Client: The target is ferrous iron transport protein A from Gammaproteobacteria.

Target sequence: MSSHVNVQIPLPLAPRNQKLQVVNVTGRTETVKKLSSMGIMPNTMVEILQSADGNLIIGVGNSRIAIASSLAQKIIVQPN

Starting antibody Fv: VH: QVQLVQSGAEVKKPGSSVKVSCKASGYTISGFFMHWVRQAPGQGLEWIGYIFPLAGVLEYNQKFKDKATITADESTNTAYMELSSLRSEDTAVYYCARINPSSDYWGQGTLVTVSS VL: DIQMTQSPSTLSASVGDRVTITCSASSSVGNVHWYQQKPGKAPKLLIYTANKRASGVPARFSGSGSGTEFTLTISSLQPDDFATYYCHQPMFLPYTFGQGTKVEVK

Predicted complex (target, then binder):
Amino acid sequence: MSSHVNVQIPLPLAPRNQKLQVVNVTGRTETVKKLSSMGIMPNTMVEILQSADGNLIIGVGNSRIAIASSLAQKIIVQPN
Amino acid sequence: QVQLVQSGAEVKKPGSSVKVSCKASGYTISGFFMHWVRQAPGQGLEWIGYIFPLAGVLEYNQKFKDKATITADESTNTAYMELSSLRSEDTAVYYCARINPSSDYWGQGTLVTVSS
Amino acid sequence: DIQMTQSPSTLSASVGDRVTITCSASSSVGNVHWYQQKPGKAPKLLIYTANKRASGVPARFSGSGSGTEFTLTISSLQPDDFATYYCHQPMFLPYTFGQGTKVEVK
Repeated sequence: MSSHVNVQIPLPLAPRNQKLQVVNVTGRTETVKKLSSMGIMPNTMVEILQSADGNLIIGVGNSRIAIASSLAQKIIVQPN
Repeated sequence: QVQLVQSGAEVKKPGSSVKVSCKASGYTISGFFMHWVRQAPGQGLEWIGYIFPLAGVLEYNQKFKDKATITADESTNTAYMELSSLRSEDTAVYYCARINPSSDYWGQGTLVTVSS
Repeated sequence: DIQMTQSPSTLSASVGDRVTITCSASSSVGNVHWYQQKPGKAPKLLIYTANKRASGVPARFSGSGSGTEFTLTISSLQPDDFATYYCHQPMFLPYTFGQGTKVEVK
């Protein structure tokens, strides 16, 4: 019954222009603090607005944030 | 119908090892975090570590890094935790759990008793 | 490691009482989960993200707090609520639990 849309995946692999729920951030404490300061933490909603060369512009609340590919891969999301 | 069924209770001698299994049904383990948590008799809960097979992520509480080895077998949809060099203080109930932001599924627990 | 300290460790209460359990983190955390556990059973998620009830959890359970201070409240204690309650920070490795609060019959 589960589809691949229901699984948890690194943010760069997720569909664009779709609300996504953050499940976890898989980094060291300093990475977790950095992303948390941008509003990216478990149970928050994000959306990929643009992507190029593995760099993402994501929507977090009312903000748009640029995220490098290496950092974005640490953000695990699921469909809302 | 997500369900996590763990292997049965074990009685082990000090210095030996034990491998606890956690078989998942109702979902595919590769796309979800699987956590291991222990509870010594009369004590609280301690987080041991997790595995997220899809992204190849494996993290341990430093306290258990030389004690526990967490693996997953996607072909049997089963996670494992092996405890090595067992000592009496390793006596506890060990749980596997799929922990999500809004919902959890827990195995029934596996009692590991270490005594001579 | 972020230490989660619960107060009180044990609480004697009667059916109908308002019960308040607090959890203090040694440094700021983004959210806290609350678990209920009965003897011989796995923990059961009650409250996630400090203040949201998990599915099937009665409305008498509520959570509040932010930063380092969090509270679980049972507005009118029922017989089914005698159990041990744990707070848990799922934010920073290693994830940690409070030492537990046993709510028992007065």

Consultant: The structures and binding effects discussed here are all computed, not measured.

Client: Numbering each chain sequentially, what does light-chain M91K in CDR-L3 do?

Consultant: It is predicted to weaken binding sharply. Methionine nestles against target V32, M41 and P42, and with lysine the complex cannot be modelled reliably. This greasy patch probably offers a charge no partner.

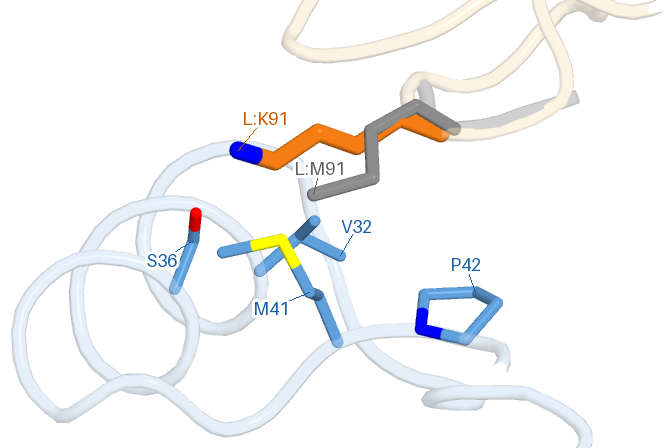
Light-chain M91K, overlaid on the earlier pose near target V32, M41 and P42, with the old side chain gray, the new one orange and the target blue. Here and below, any dashes link polar atoms that lie close in one sampled model; some don't hold up in repeat predictions, and the text doesn't count them.

Client: What about light-chain T49R in CDR-L2?

Consultant: That is expected to hurt badly. Threonine hydrogen-bonds to target N43, whereas the mutant has no dependable placement. Arginine may be too long for a site suited to a short polar group.

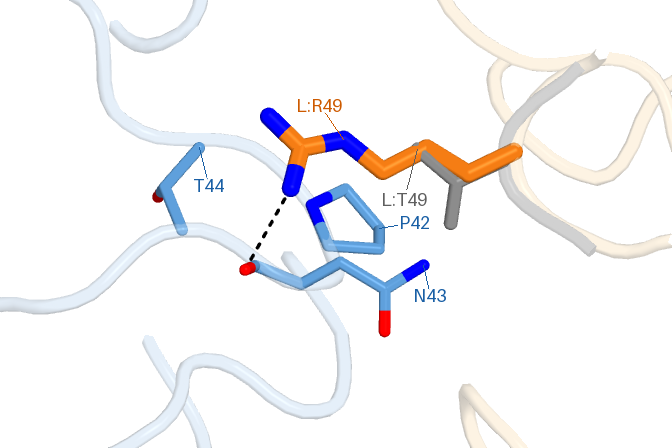
Light-chain T49R beside target P42, N43 and T44.

Client: And light-chain F92D in CDR-L3?

Consultant: The edit is predicted to be strongly deleterious. The ring lies against T29, V32 and K33 on a target helix, and without it the binding arrangement is uncertain. Aspartate might seem a match for K33, but broad nonpolar cover probably matters more.

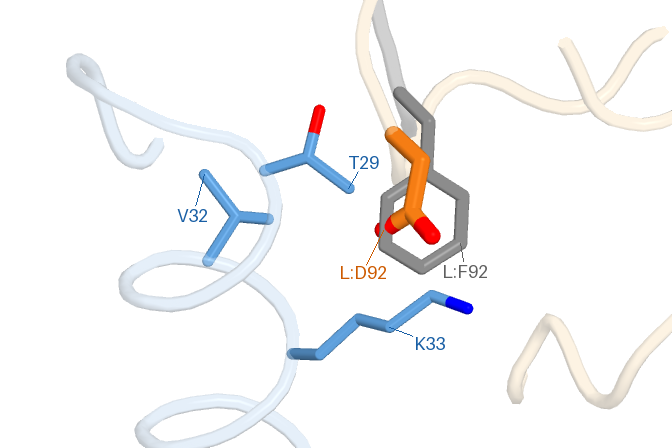
Light-chain F92D with target T29, V32 and K33.

Client: How does heavy-chain G31S in CDR-H1 fare?

Consultant: It is predicted to be neutral, so the starting design stays. Both residues form a backbone-to-backbone hydrogen bond with target Q8, which needs no side chain. Serine adds contact with target V7, to no evident benefit.

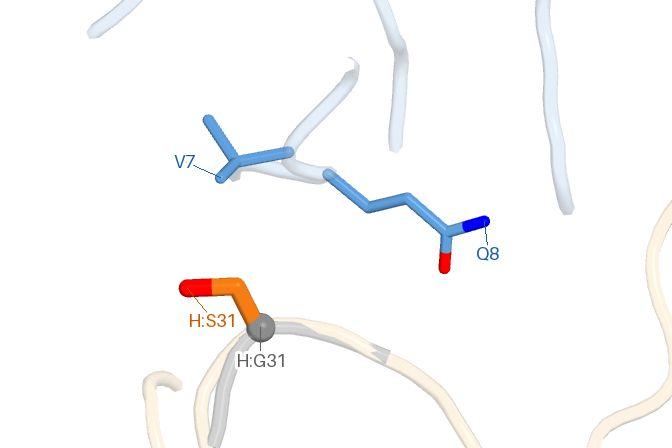
Heavy-chain G31S next to target V7 and Q8.

Client: What if heavy-chain G31N, I99L and N100D are combined with light-chain N51S?

Consultant: This mutant is predicted to strengthen binding and becomes the best design so far, with all four edits carried forward. Heavy-chain N31 keeps the backbone bond to target Q8 and adds contact with V7. In CDR-H3, D100 hydrogen-bonds to Q8 as asparagine does. Heavy-chain 99 and light-chain 51 make no lasting target contact before or after.

The unedited heavy-chain P101 gains contact with target Q21 and Q78, plus a backbone hydrogen bond to N43. CDR-H3 may be better seated, but no single edit can take the credit.

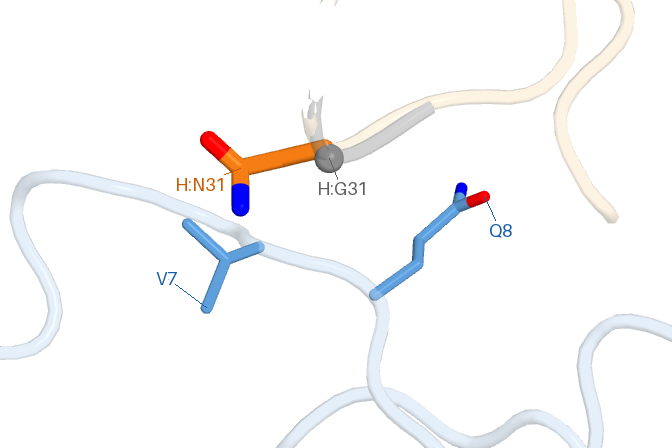
Heavy-chain G31N alongside target V7 and Q8.

Client: What happens with light-chain L93K in CDR-L3?

Consultant: Binding is predicted to weaken greatly. Leucine only grazes target G27 and T29, yet the mutant yields no trustworthy model of the complex. Such marginal contacts do not explain the loss, though leucine may help shape its loop.

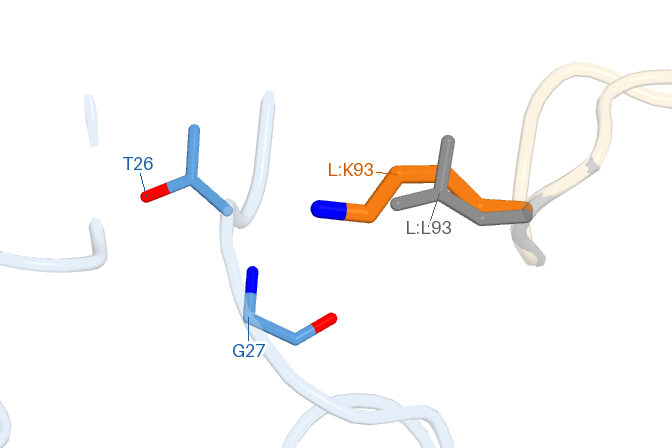
Light-chain L93K, overlaid on the earlier pose near target T26 and G27.

Client: How about heavy-chain N31H, F33R and A55V with light-chain F92Y?

Consultant: Together they are expected to hurt severely, and the new contacts cannot be placed with confidence. Beforehand, heavy-chain N31 meets target V7 and Q8, A55 brushes P10, and F33 covers V23, N24, T26 and I76, while light-chain F92 rests on the helix. Putting a charge in place of the F33 ring is a plausible cause, but this mutant does not isolate it.

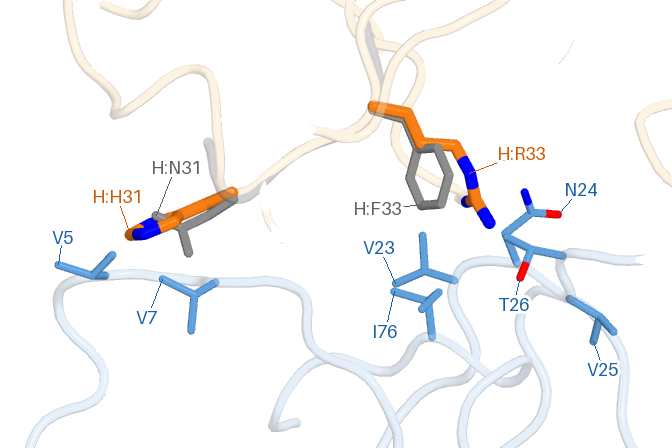
Heavy-chain F33R and N31H, overlaid on the earlier pose near target V7, V23, N24, T26 and I76.

Client: And heavy-chain F33L alone, in CDR-H1?

Consultant: It is predicted to be highly deleterious. Leucine keeps target N24 and gains a backbone hydrogen bond to Q8, but gives up V23, T26 and I76. New contacts from heavy-chain Y50 to target T26, and from heavy-chain F52 to target I9 and P10, do not compensate. The site seems to need the ring's breadth.

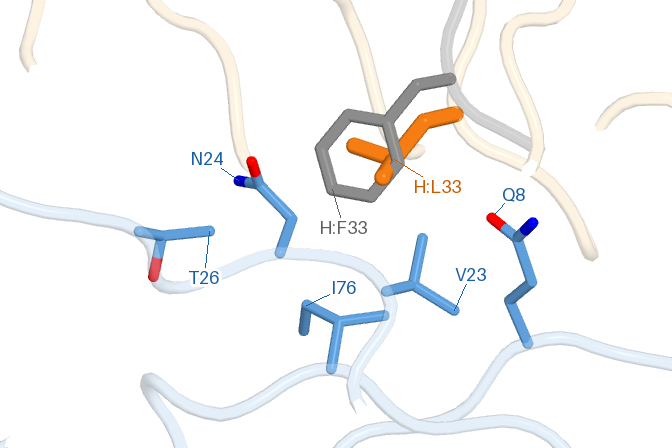
Heavy-chain F33L among target Q8, V23, N24, T26 and I76.

Client: What does heavy-chain F52H in CDR-H2 do?

Consultant: It is predicted to be beneficial and is carried forward in the best design so far. Phenylalanine touches target Q8 and I76; histidine lets go of I76, stays against Q8 and hydrogen-bonds to its backbone. Heavy-chain F33 also gains a backbone bond to Q8, and heavy-chain A55 settles against target P10. A smaller side chain may let this target loop fit more closely.

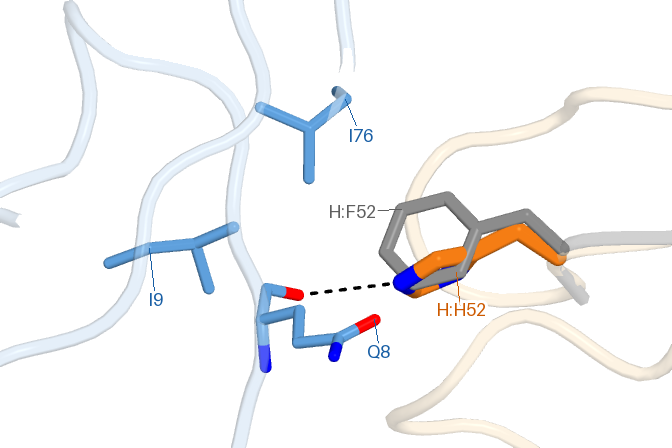
Heavy-chain F52H near target Q8, I9 and I76.

Client: What about heavy-chain N31D?

Consultant: This edit is expected to hurt considerably. In the best design so far, asparagine also hydrogen-bonds to the backbone of target N6. Aspartate retains the V7 and Q8 contacts but loses that bond, and light-chain Y48 slips off target N43. Since glycine and serine manage without the N6 bond, the likelier problem is a negative charge near a backbone carbonyl.

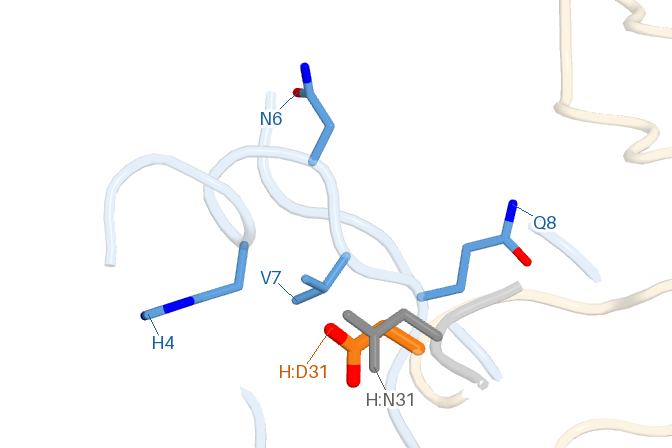
Heavy-chain N31D with target N6, V7 and Q8.

Client: And heavy-chain H52L?

Consultant: No real change in binding is predicted, so histidine stays. Leucine drops the hydrogen bond to the target's Q8 backbone but touches Q8 and I76, while heavy-chain F33 loses target T26. The histidine bond thus appears dispensable, and modest size may be what both residues offer over phenylalanine.

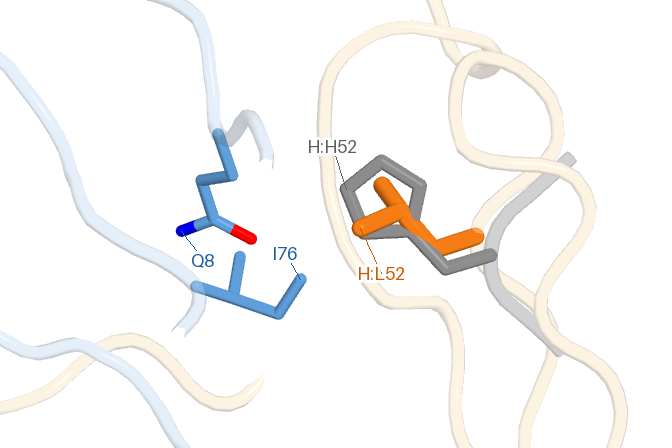
Heavy-chain H52L beside target Q8 and I76.

Client: How does heavy-chain P101L in CDR-H3 fare?

Consultant: It is predicted to be neutral and is not kept. Leucine, like proline, touches target Q21 and V23, but it loses Q78 and swaps the backbone bond to N43 for simple contact. Heavy-chain F33 loses target V23, and light-chain Y48 and T49 lose target N43. Leucine's larger nonpolar surface may offset these losses.

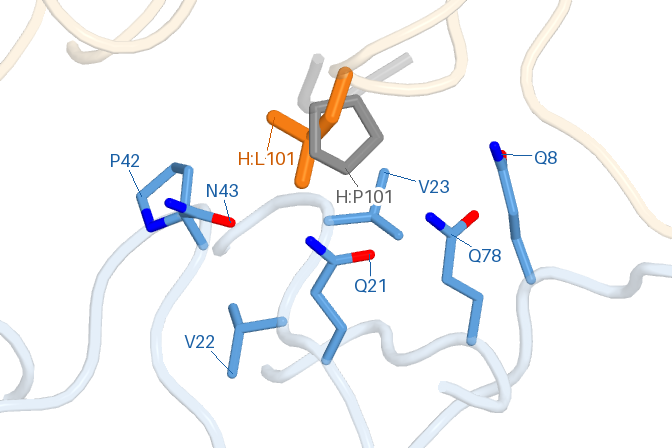
Heavy-chain P101L among target Q21, V23, N43 and Q78.

Client: What of heavy-chain Y50S and L54F with light-chain T49P and Y95R?

Consultant: The combination is predicted to weaken binding and is set aside. Heavy-chain S50 loses tyrosine's hydrogen bond to target N24, though light-chain R95 preserves its own. Heavy-chain F54 rests against target I9, P10 and L13, where leucine only skims V7 to I9. Light-chain P49 touches target N43 but lacks threonine's hydrogen bond.

Elsewhere in the light chain, P90 gains target P42, while Y48 loses target N43 and F92 loses target T29. The added nonpolar contact may not repay the lost polar bonds, but the edits cannot be judged separately.

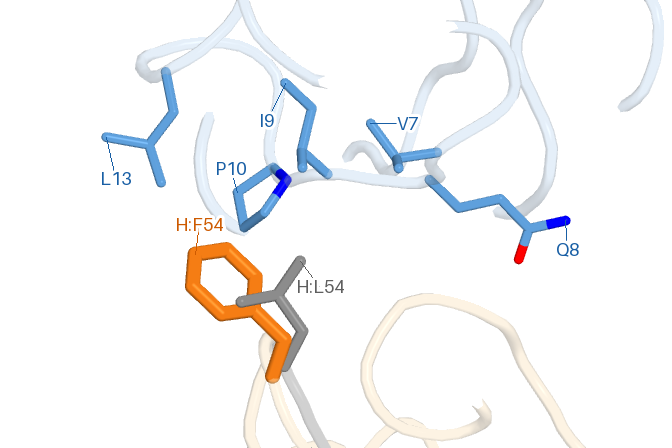
Heavy-chain L54F near target I9, P10 and L13.

Client: And heavy-chain A55N, D100P and P101I with light-chain Y48N?

Consultant: This mutant is predicted to be markedly deleterious. Heavy-chain N55 keeps target P10 and adds a hydrogen bond to the Q8 backbone, but P100 loses aspartate's bond to Q8. Heavy-chain I101 spans target Q21, V22, V23, N43 and Q78, without the backbone bond to N43. In the light chain, framework residue 48 now scarcely reaches target N43, although T49 gains contact there. Moving the proline may distort CDR-H3, but no one edit can be blamed.

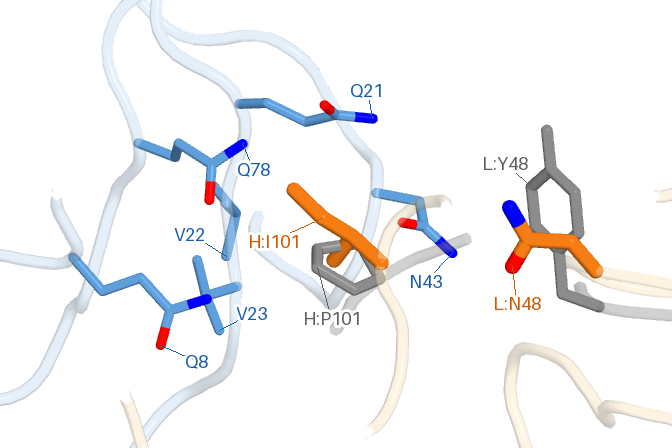
Heavy-chain P101I and light-chain Y48N around target Q21, V23, N43 and Q78.

Client: What does heavy-chain A55V in CDR-H2 do alone?

Consultant: It is expected neither to help nor to hurt, so alanine stays. Valine keeps target P10 and reaches I76, while heavy-chain P101 trades its backbone bond to target N43 for plain contact. There seems to be room for a slightly larger nonpolar group, but no reward.

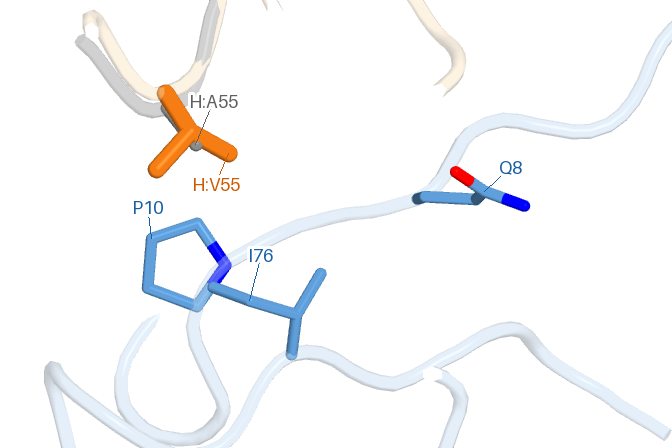
Heavy-chain A55V with target Q8, P10 and I76.

Client: How about heavy-chain N31G, F32Y and P101L with light-chain F92Y?

Consultant: The set is predicted to be neutral and is not carried forward. Heavy-chain G31 retains only the backbone bond to target Q8. Next door, Y32 loses target V5 but keeps N6, V7 and Q8, adding hydrogen bonds to the N6 and V7 backbone, which may compensate. Heavy-chain L101 touches target Q21, P42 and N43, giving up V23, Q78 and the backbone bond.

Heavy-chain F33 loses target V23 and its Q8 bond, and H52 no longer presses against Q8. Light-chain Y92 covers the same helix residues as phenylalanine, suggesting that either ring fits.

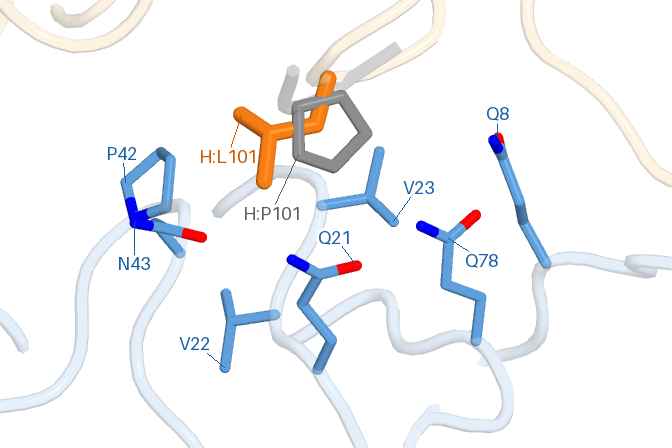
Heavy-chain P101L near target Q21, P42 and N43.

Client: And heavy-chain F33I?

Consultant: A large loss of binding is predicted. Isoleucine keeps target N24, I76 and the backbone bond to Q8, but misses V23 and T26. In the light chain, Y48 leaves target N43, T49 touches it without hydrogen-bonding, and M91 shifts from target P42 to V32. As with leucine, a branched side chain seems unable to replace the flat ring.

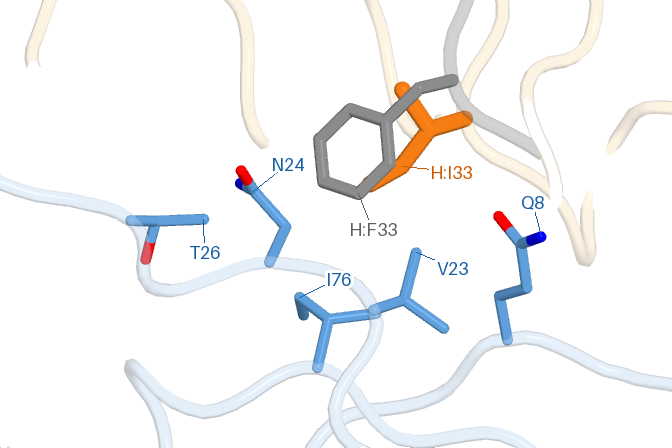
Heavy-chain F33I among target Q8, V23, N24, T26 and I76.

Client: Which design is best overall?

Consultant: The one carrying heavy-chain G31N, F52H, I99L and N100D with light-chain N51S. It is predicted to bind far better than the start, and its interface is modelled with confidence.

Final sequence: VH: QVQLVQSGAEVKKPGSSVKVSCKASGYTISNFFMHWVRQAPGQGLEWIGYIHPLAGVLEYNQKFKDKATITADESTNTAYMELSSLRSEDTAVYYCARLDPSSDYWGQGTLVTVSS VL: DIQMTQSPSTLSASVGDRVTITCSASSSVGNVHWYQQKPGKAPKLLIYTASKRASGVPARFSGSGSGTEFTLTISSLQPDDFATYYCHQPMFLPYTFGQGTKVEVK

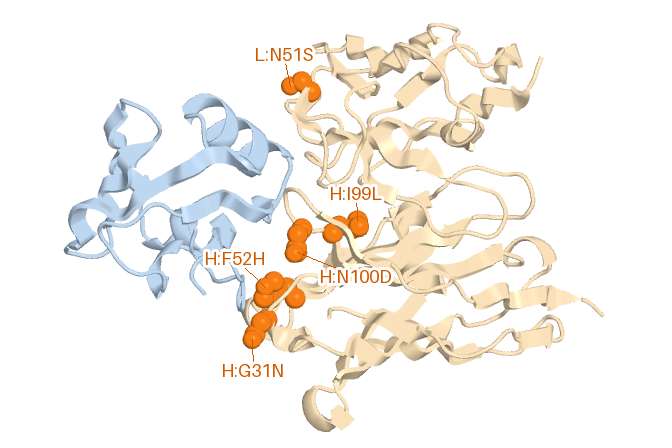
The whole final complex, with the target pale blue, the binder pale orange and the side chains that differ from the start as orange spheres.

Client: So what does this target want from a binder?

Consultant: The predictions favor hydrogen bonds around target Q8, supplied by the heavy-chain backbone at 31 and 33 and by H52 and D100. They favor a small neutral residue at heavy-chain 31, an aromatic at 32, and histidine or leucine at 52. Phenylalanine at heavy-chain 33 is preferred for covering target V23, N24, T26 and I76, while heavy-chain 55 and 101 accept modest nonpolar changes.

They also favor nonpolar light-chain M91 against target M41 and P42, and a ring at light-chain 92 against the helix. Target N24 is served by hydrogen bonds from heavy-chain Y50 and light-chain Y95, and target N43 by the short, polar light-chain T49.

The edits to avoid, on these predictions, are aspartate at heavy-chain 31, aliphatic replacements for heavy-chain F33, and the charged residues tried at light-chain 49, 91, 92 and 93.